The target is the P pilus assembly protein PapC, a porin from Gammaproteobacteria, or possibly one domain of it: MRILKTVTVMGRLVDASGKPLKGHHVINHASRGVSEVDGFFSMELSEKSPTLEVRHDSQLLCQFRLDPTSQRENDVLMVGDLRCHPDTLAEAAYKSEKAS

The starting design is an 82-residue minibinder: SERLRRLLRRAIREGEPQLRELARRVLQAPNPREVRKRLKIFIAYARRGARGEGPMFEPVSDEDKRTMAELAAEAQELLDAM

This is the structural model for those sequences.
């Protein structure tokens, strides 16, 4: 039996100018979600593999490495706005994880 | 439960667009485990909104914050009773 330790994550997906990105797939090892009209998404996040990939029409647009121990509200990891820009695939995820 | 359904219908009537969608997702849950998961997300969102901390894109009015606080508190009571 395989048991993945996961946390529910929610956030908002926006482009570089802050415009919400709807209809994008947000993918983690543990599950996937789809961004809503205001960019909102929620899904399960693997605590051991806490990387979100963002895809639209199967094209990888950006990715983020999240900190599963950061802000939680009601046992939900709330990550705020995630800025998805093509230039940020490795750099945005790295900066997001290493800002402290 | 009927109290939970009334709460969620109120959220759909009075909530901002994302809160309404979260309430609908709880109503659409196929089993009690999914109800609990989706209600946790609803509560988390409503609590952050009640404090004005987003993920909201525009300022939440004081009345919206109060409404979100009331919805979150009642929803938490119902979740704890499940």
């Amino acid at each position: 039996m395989r048991i993945l330790k996961t946390v529910t994550v929610m956030g908002r997906l926006v482009d570089a100018s802050g415009k919400p990105l709807k209809g994008h797939h947000v993918i983690n090892h543990a599950s996937r979600g789809v961004s809503e009209v205001d960019g909102f998404f929620s899904m399960e996040l693997s605590e051991k593999s806490p990387t979100l990939e963002v895809r639209h029409d199967s094209q990888l647009l950006c990715q983020f490495r999240l900190d599963p121990t950061s802000q939680r509200e009601n046992d939900v990891l709330m990550v705020g706005d995630l800025r998805c820009h093509p230039d940020t695939l490795a750099e945005a995820a790295y900066k997001s994880e290493k800002a402290s | 439960s009927e109290r939970l359904r009334r709460l969620l219908r109120r959220a759909i009537r009075e909530g901002e667009p994302q809160l309404r969608e979260l309430a609908r997702r709880v109503l659409q849950a196929p089993n009690p485990r999914e109800v609990r998961k989706r209600l946790k997300i609803f509560i988390a969102y409503a609590r952050r909104g009640a404090r004005g901390e987003g993920p909201m894109f525009e300022p939440v009015s004081d009345e919206d914050k109060r409404t979100m606080a009331e919805l979150a508190a009642e929803a938490q009571e119902l979740l704890d009773a499940m």

The site spans strands and loops. The target's strands present nonpolar Met10 and Phe40, with Thr8, Arg12, Glu36, Ser42 and Glu44 nearby, while a loop supplies Glu73, Asn74, Val76 and Met78. The binder approaches with helices 2 and 3 and the loop after them. All structures and changes in binding described here are computed, not measured.

## Candidate 1: Glu21 to Ile

Once Glu21 becomes Ile, the binder is predicted to hold the target about as before. On helix 2, a glutamate close to the target's like-charged Glu36 gives way to a side chain resting on target Val37, and binder Arg25 gains a salt bridge to Glu36. These attractive changes bring no clear benefit, and the starting sequence remains the working design.

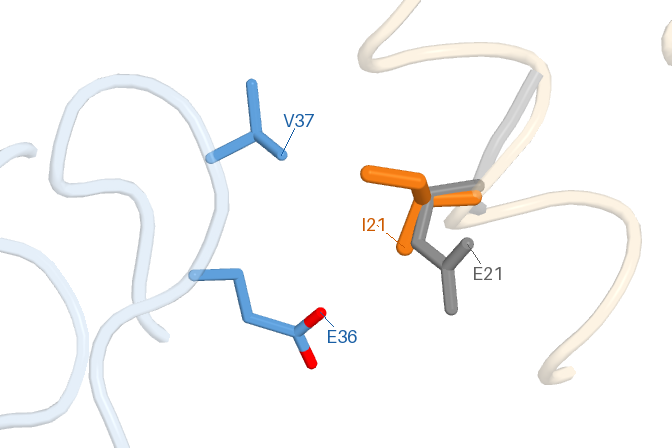
Glu21 to Ile, with the old side chain gray, the new one orange, and target Glu36 and Val37 blue. Each close-up shows one of several predicted models, with close polar atoms joined by dashes; a bond that most other predictions lack is treated as absent in the text.

## Candidate 2: Arg47 to Gln

In the Arg47 to Gln variant, modelled binding is weaker than in the working design. The arginine, on helix 3, lies against target Glu73. Losing a positive charge there may matter, but the variant cannot be placed reliably enough to tell. Arg47 stays.

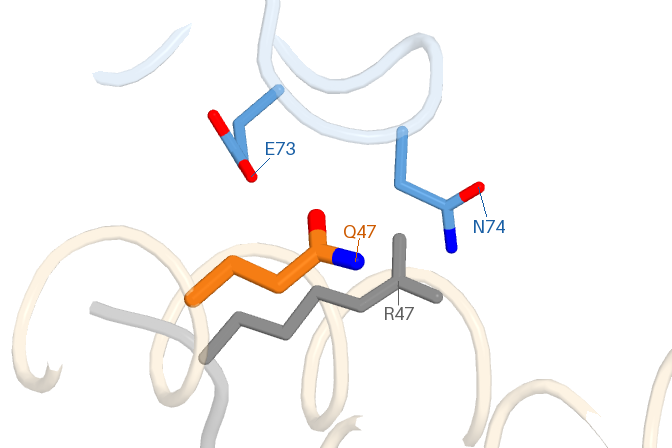
Arg47 to Gln, shown with target Glu73 and Asn74.

## Candidate 3: Lys40 to Trp

Changing Lys40 to Trp is predicted to be unfavorable. This helix 3 lysine has a backbone hydrogen bond with target Asn74. A bulky indole may fit poorly beside that loop, though the variant's pose is too uncertain to say, and the mutation is dropped.

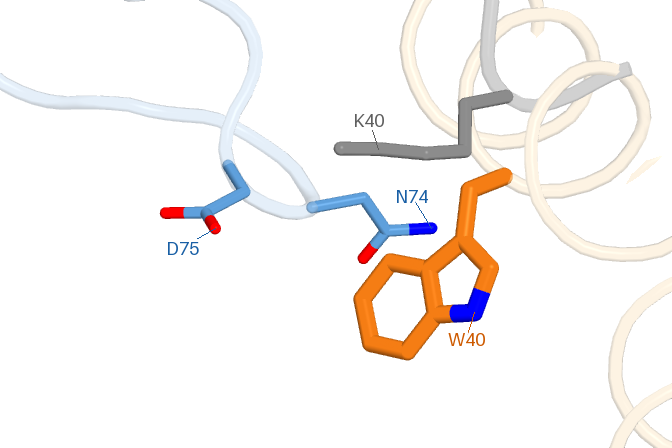
Lys40 to Trp beside target Asn74 and Asp75.

## Candidate 4: Lys40 to Asp

Were Lys40 to become Asp, we would expect essentially no change in binding. The aspartate also hydrogen-bonds to target Asn74, and binder Arg47 now does too. Positive charge seems dispensable at position 40, but the working design keeps its lysine.

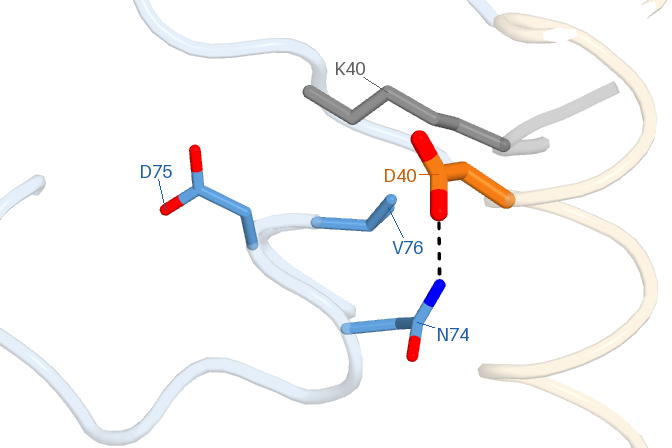
Lys40 to Asp with target Asn74, Asp75 and Val76.

## Candidate 5: Met56 to Asp

Against the working design, the Met56 to Asp variant is predicted to be the weaker binder. Neither loop residue touches the target consistently, so the effect looks indirect: binder Leu22 moves from target Phe40 to Met10, and binder Arg25 loses its hydrogen bond to target Ser42. Met56 is retained.

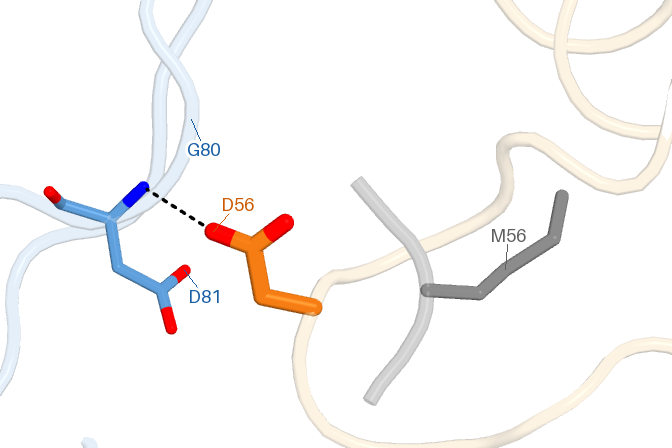
Met56 to Asp near target Gly80 and Asp81, with the old binder laid onto the new pose.

## Candidate 6: Ala44 to Leu, Tyr45 to Ile

With Ala44 changed to Leu and Tyr45 to Ile, the binder is predicted to bind far more loosely. On helix 3, the alanine sits against target Glu73 and Val76, and the tyrosine against Met10. Crowding or loss of the ring could be responsible, but no dependable pose emerges and the effects cannot be separated. Both are discarded.

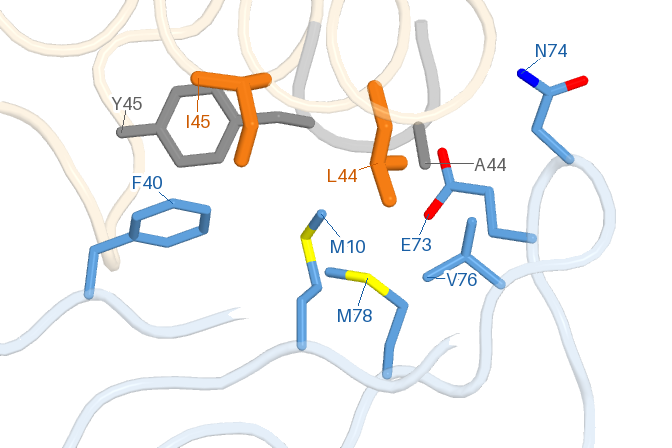
Ala44 to Leu and Tyr45 to Ile among target Met10, Phe40, Glu73, Asn74, Val76 and Met78.

## Candidate 7: Glu21 to Ile, Phe57 to Ser

In the variant combining Glu21 to Ile with Phe57 to Ser, computed binding is much stronger. Ile21 only grazes target Glu36. In the binder's loop, Phe57 leans on target Arg12; serine keeps that contact and adds packing and a hydrogen bond with target Asp38, a good partner for a hydroxyl. Since Ile21 alone was neutral, the serine probably drives the gain, though the two may cooperate. This becomes the working design.

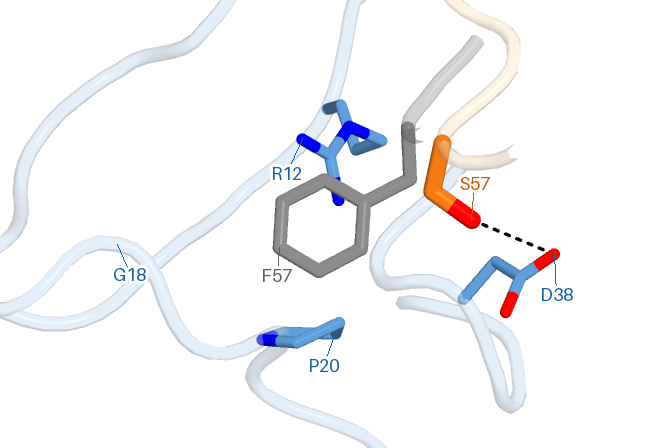
Phe57 to Ser with target Arg12 and Asp38.

## Candidate 8: Lys37 to Leu, Arg51 to Leu

Pairing Lys37 to Leu with Arg51 to Leu is predicted to hurt binding. Both helix 3 residues give up salt bridges, Lys37 with target Glu44 and Arg51 with target Glu73. Leu37 merely brushes the target, and Leu51 has no lasting contact. Binder Arg47 picks up a bridge to Glu73, apparently too little compensation, and neither mutation is kept.

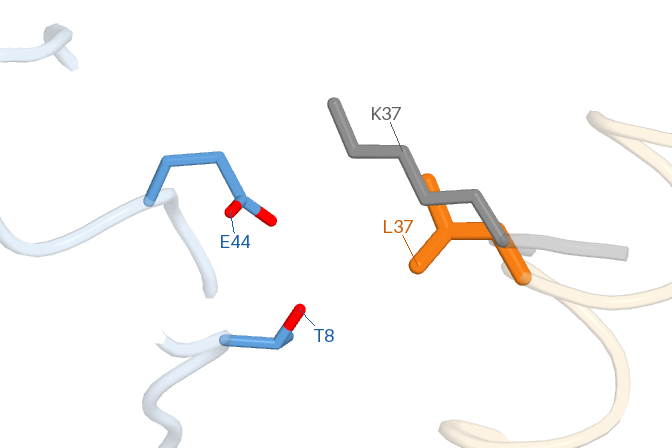
Lys37 to Leu near target Thr8 and Glu44.

## Candidate 9: Tyr45 to Glu

Were the binder to take on Tyr45 to Glu, the expected result would be a large loss of binding. The tyrosine now covers target Met10 and Phe40, whereas glutamate reaches only Met10. Binder Pro55 also leaves Phe40, and Ser57 loses its hydrogen bond to target Asp38. A carboxylate is likely a poor substitute for a ring on this nonpolar patch, so Tyr45 stays.

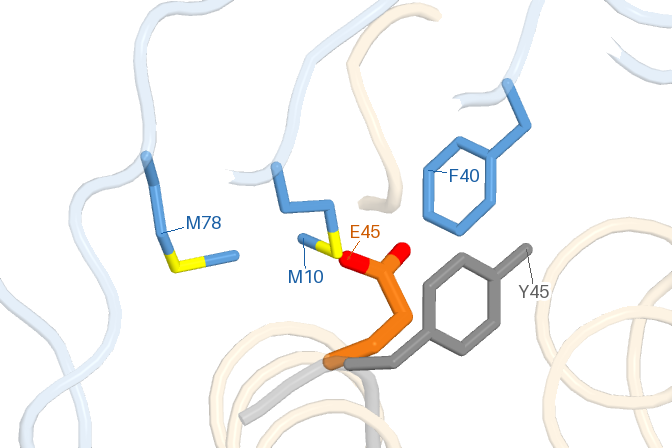
Tyr45 to Glu against target Met10, Phe40 and Met78.

## Candidate 10: Lys40 to Gly, Arg47 to Gln

The variant with Lys40 to Gly and Arg47 to Gln is predicted to bind less well than the working design. Glycine gives up the backbone hydrogen bond with target Asn74 and scarcely meets the loop. Gln47 trades packing on target Glu73 for a hydrogen bond to Asn74. Gln47 was already unfavorable alone, so glycine's share is unclear. Neither is carried forward.

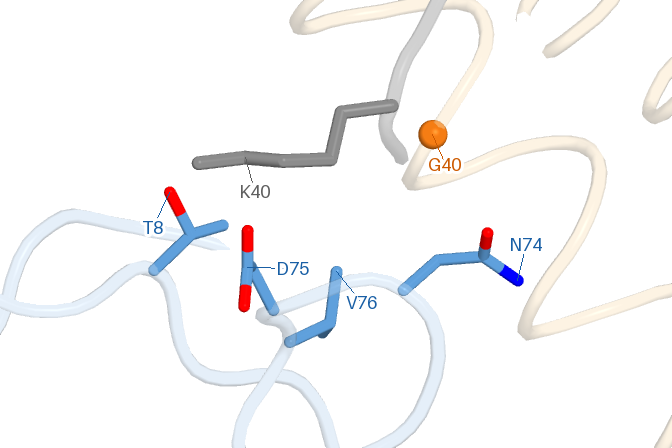
Lys40 to Gly with target Thr8, Asn74, Asp75 and Val76.

## Candidate 11: Arg25 to Leu

Once Arg25 becomes Leu, the modelled binder holds the target much more loosely. The helix 2 arginine forms a salt bridge with target Glu36, while the shorter, uncharged leucine finds no stable partner. Binder Pro55 also comes off target Phe40. The lost charge pair is the likeliest cause, and Arg25 remains.

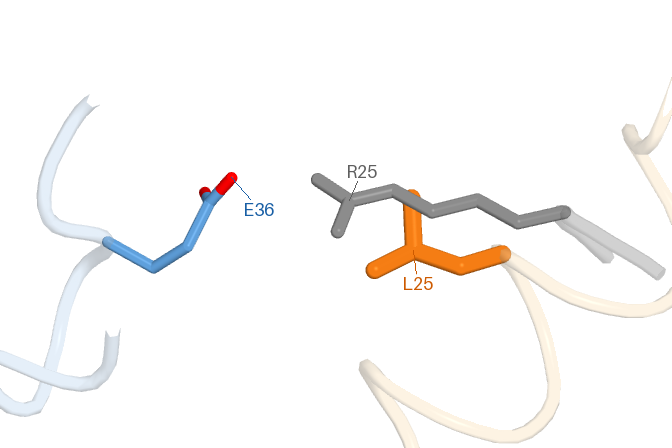
Arg25 to Leu opposite target Glu36.

## Candidate 12: Arg47 to Leu, Leu79 to Tyr

In the variant carrying Arg47 to Leu and Leu79 to Tyr, predicted binding is weaker. Leu47 still lies on target Glu73, but without a complementary charge. On helix 4, Leu79 lightly touches target Asn74, and tyrosine makes no regular contact. Despite new hydrogen bonds elsewhere, binder Tyr45 and Pro55 lose target Phe40. Either mutation could be the cause, and both are set aside.

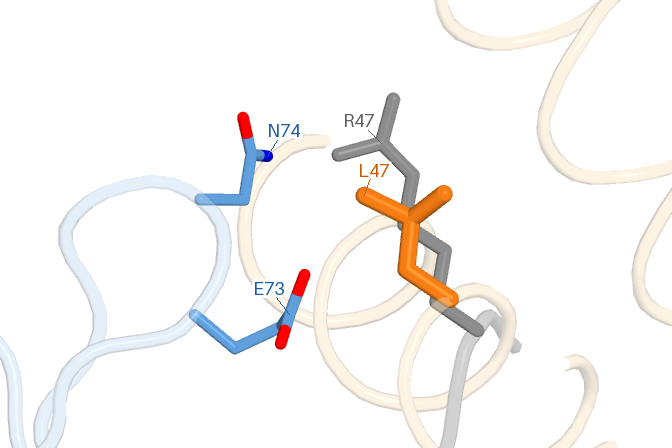
Arg47 to Leu beside target Glu73 and Asn74.

## Candidate 13: Arg47 to Lys

Changing Arg47 to Lys is predicted to be favorable. Lysine preserves the charge and the packing on target Glu73, and adds a hydrogen bond to target Asn74. Gln47 also reached Asn74 in an unfavorable pair, so the benefit may depend on doing so while staying positive. Lys47 joins the working design.

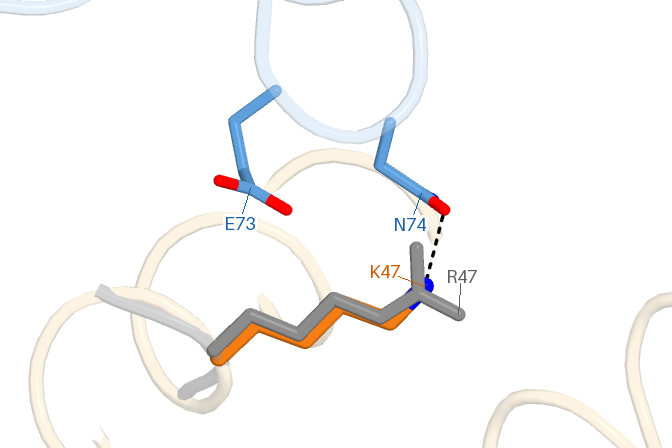
Arg47 to Lys with target Glu73 and Asn74.

## Candidate 14: Ala44 to Gly

Were Ala44 to become Gly, we would expect improved binding. The alanine's packing on target Glu73 and Val76 gives way to glancing contact with Met10 and Met78. Elsewhere, binder Gln18 gains contact with target Val37, Lys37 bridges to target Glu44, and binder Glu53 no longer sits near the like-charged target Glu73. Glycine usually costs helix stability, but removing the methyl may let the binder settle better. It enters the working design.

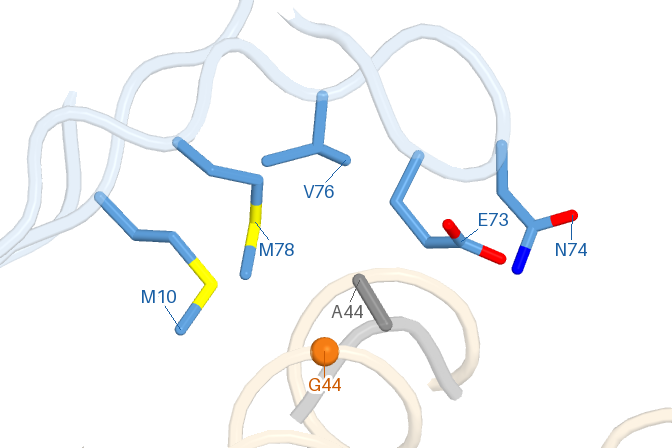
Ala44 to Gly among target Met10, Glu73, Asn74, Val76 and Met78.

## Candidate 15: Leu79 to His

Compared with the working design, the Leu79 to His variant is predicted to be much the weaker binder. Leucine now packs against target Asn74, and histidine fails to hold that contact. The pose shifts, costing binder Gln18 its hydrogen bonds to target Glu36 and Val37. Leu79 may help set the binder's orientation, and it stays.

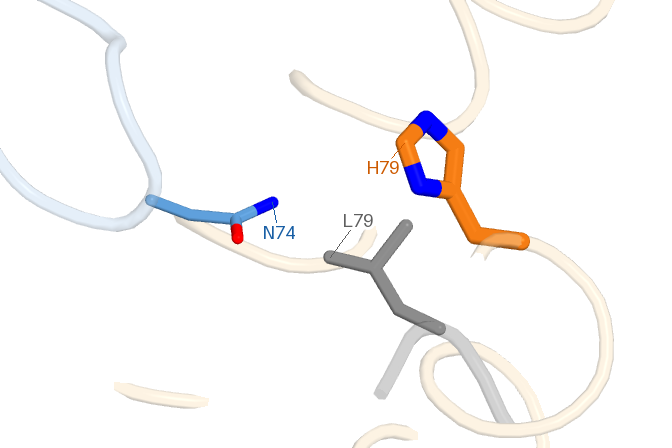
Leu79 to His near target Asn74.

## Candidate 16: Gln18 to Ser

With Gln18 changed to Ser, the binder is expected to bind far more loosely. From helix 2, glutamine hydrogen-bonds to target Glu36 and the Val37 backbone while packing on Val37 and Phe40. Serine, probably too short for this, just skims target Asp38 and Phe40. The binder shifts, its Ile41 and Tyr45 leave Phe40, and the mutation is dropped.

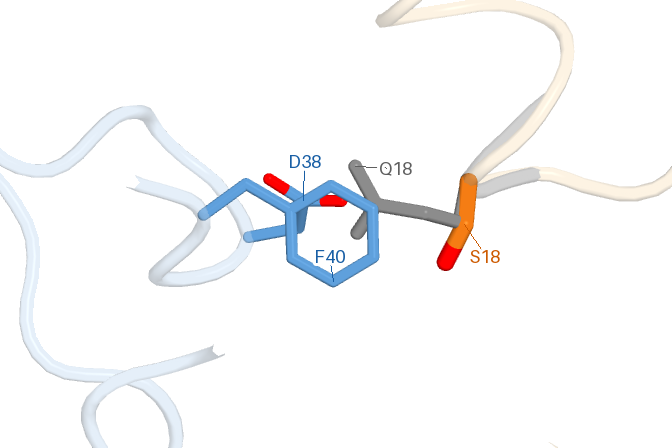
Gln18 to Ser near target Asp38 and Phe40, with the old binder laid onto the new pose.

## Candidate 17: Leu22 to Tyr

In the Leu22 to Tyr variant, computed binding is much weaker. This helix 2 leucine rests on target Phe40. A larger ring with a polar tip may not fit there, although the variant has no trustworthy placement to confirm it. Leu22 is kept.

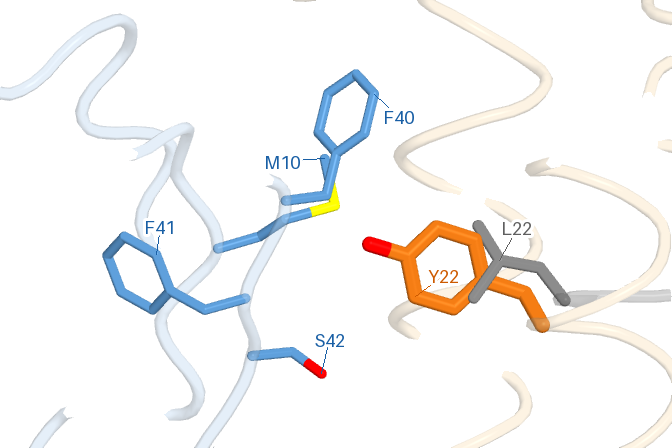
Leu22 to Tyr with target Met10, Phe40, Phe41 and Ser42.

## Candidate 18: Tyr45 to Ala

Changing Tyr45 to Ala is predicted to be strongly unfavorable. It removes the ring that lies on target Phe40, and the resulting pose is uncertain. Alongside the glutamate result, this suggests that the aromatic surface itself matters. Tyr45 remains.

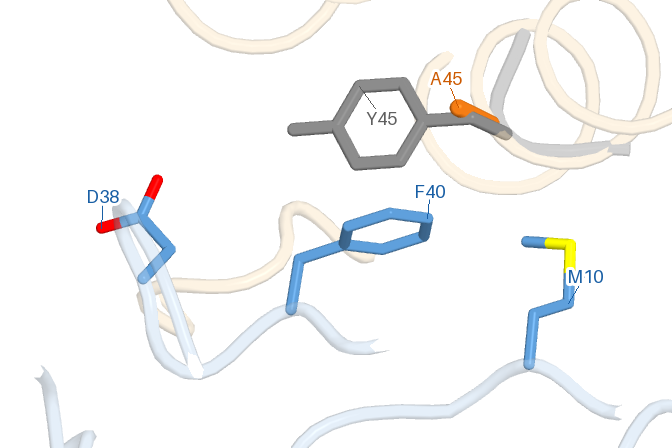
Tyr45 to Ala near target Met10, Asp38 and Phe40, with the variant laid onto the earlier design's pose.

## Candidate 19: Arg25 to Ala

Were Arg25 to become Ala, the predicted loss of binding would be large. As with leucine, the salt bridge to target Glu36 disappears. Binder Gln18 also loses its hydrogen bond to Glu36, and Arg48 its bridge to target Asp81. Two different nonpolar replacements fare badly, pointing to the arginine's charge and reach, so it stays.

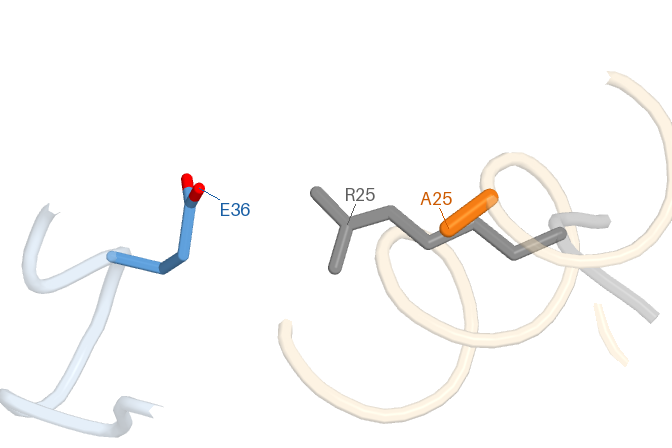
Arg25 to Ala opposite target Glu36.

## What this target wants

The best design is candidate 14, carrying Glu21 to Ile, Ala44 to Gly, Arg47 to Lys and Phe57 to Ser. It is predicted to bind far better than the start, with a confidently modelled interface: SERLRRLLRRAIREGEPQLRILARRVLQAPNPREVRKRLKIFIGYAKRGARGEGPMSEPVSDEDKRTMAELAAEAQELLDAM

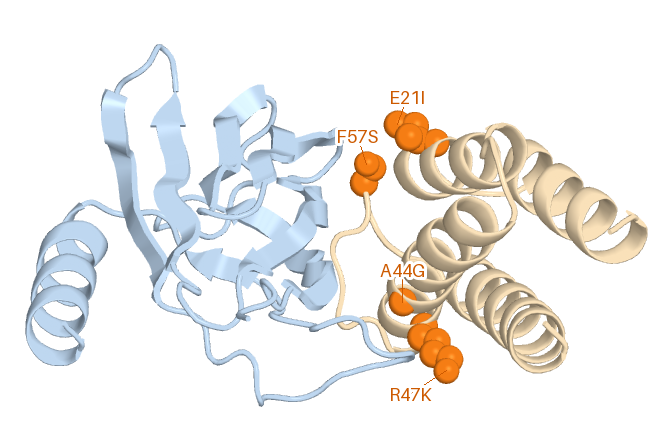
The whole final complex, with the target pale blue, the binder pale orange, and side chains that differ from the start as orange spheres.

The predictions favor a nonpolar center on target Phe40, covered by binder Leu22, Ile41 and aromatic Tyr45. Beside it, they favor a long polar side chain at binder position 18, where glutamine reaches target Glu36 and the Val37 backbone, and leucine at 79 against target Asn74.

The acidic rim is best met by positive charges. In the final model, binder Arg25, Lys37, Lys47 and Arg48 pair with target Glu36, Glu44, Glu73 and Asp81, respectively, with the clearest evidence for Arg25. Small residues are favored at binder positions 44 and 57, although Ser57's hydrogen bond is not among the final model's contacts.

The predictions argue against neutralizing binder positions 25 and 47, shortening Gln18, removing the Tyr45 ring, or introducing rings at 22, 40 and 79. They also disfavor aspartate at 56, even though that position has no steady hold on the target.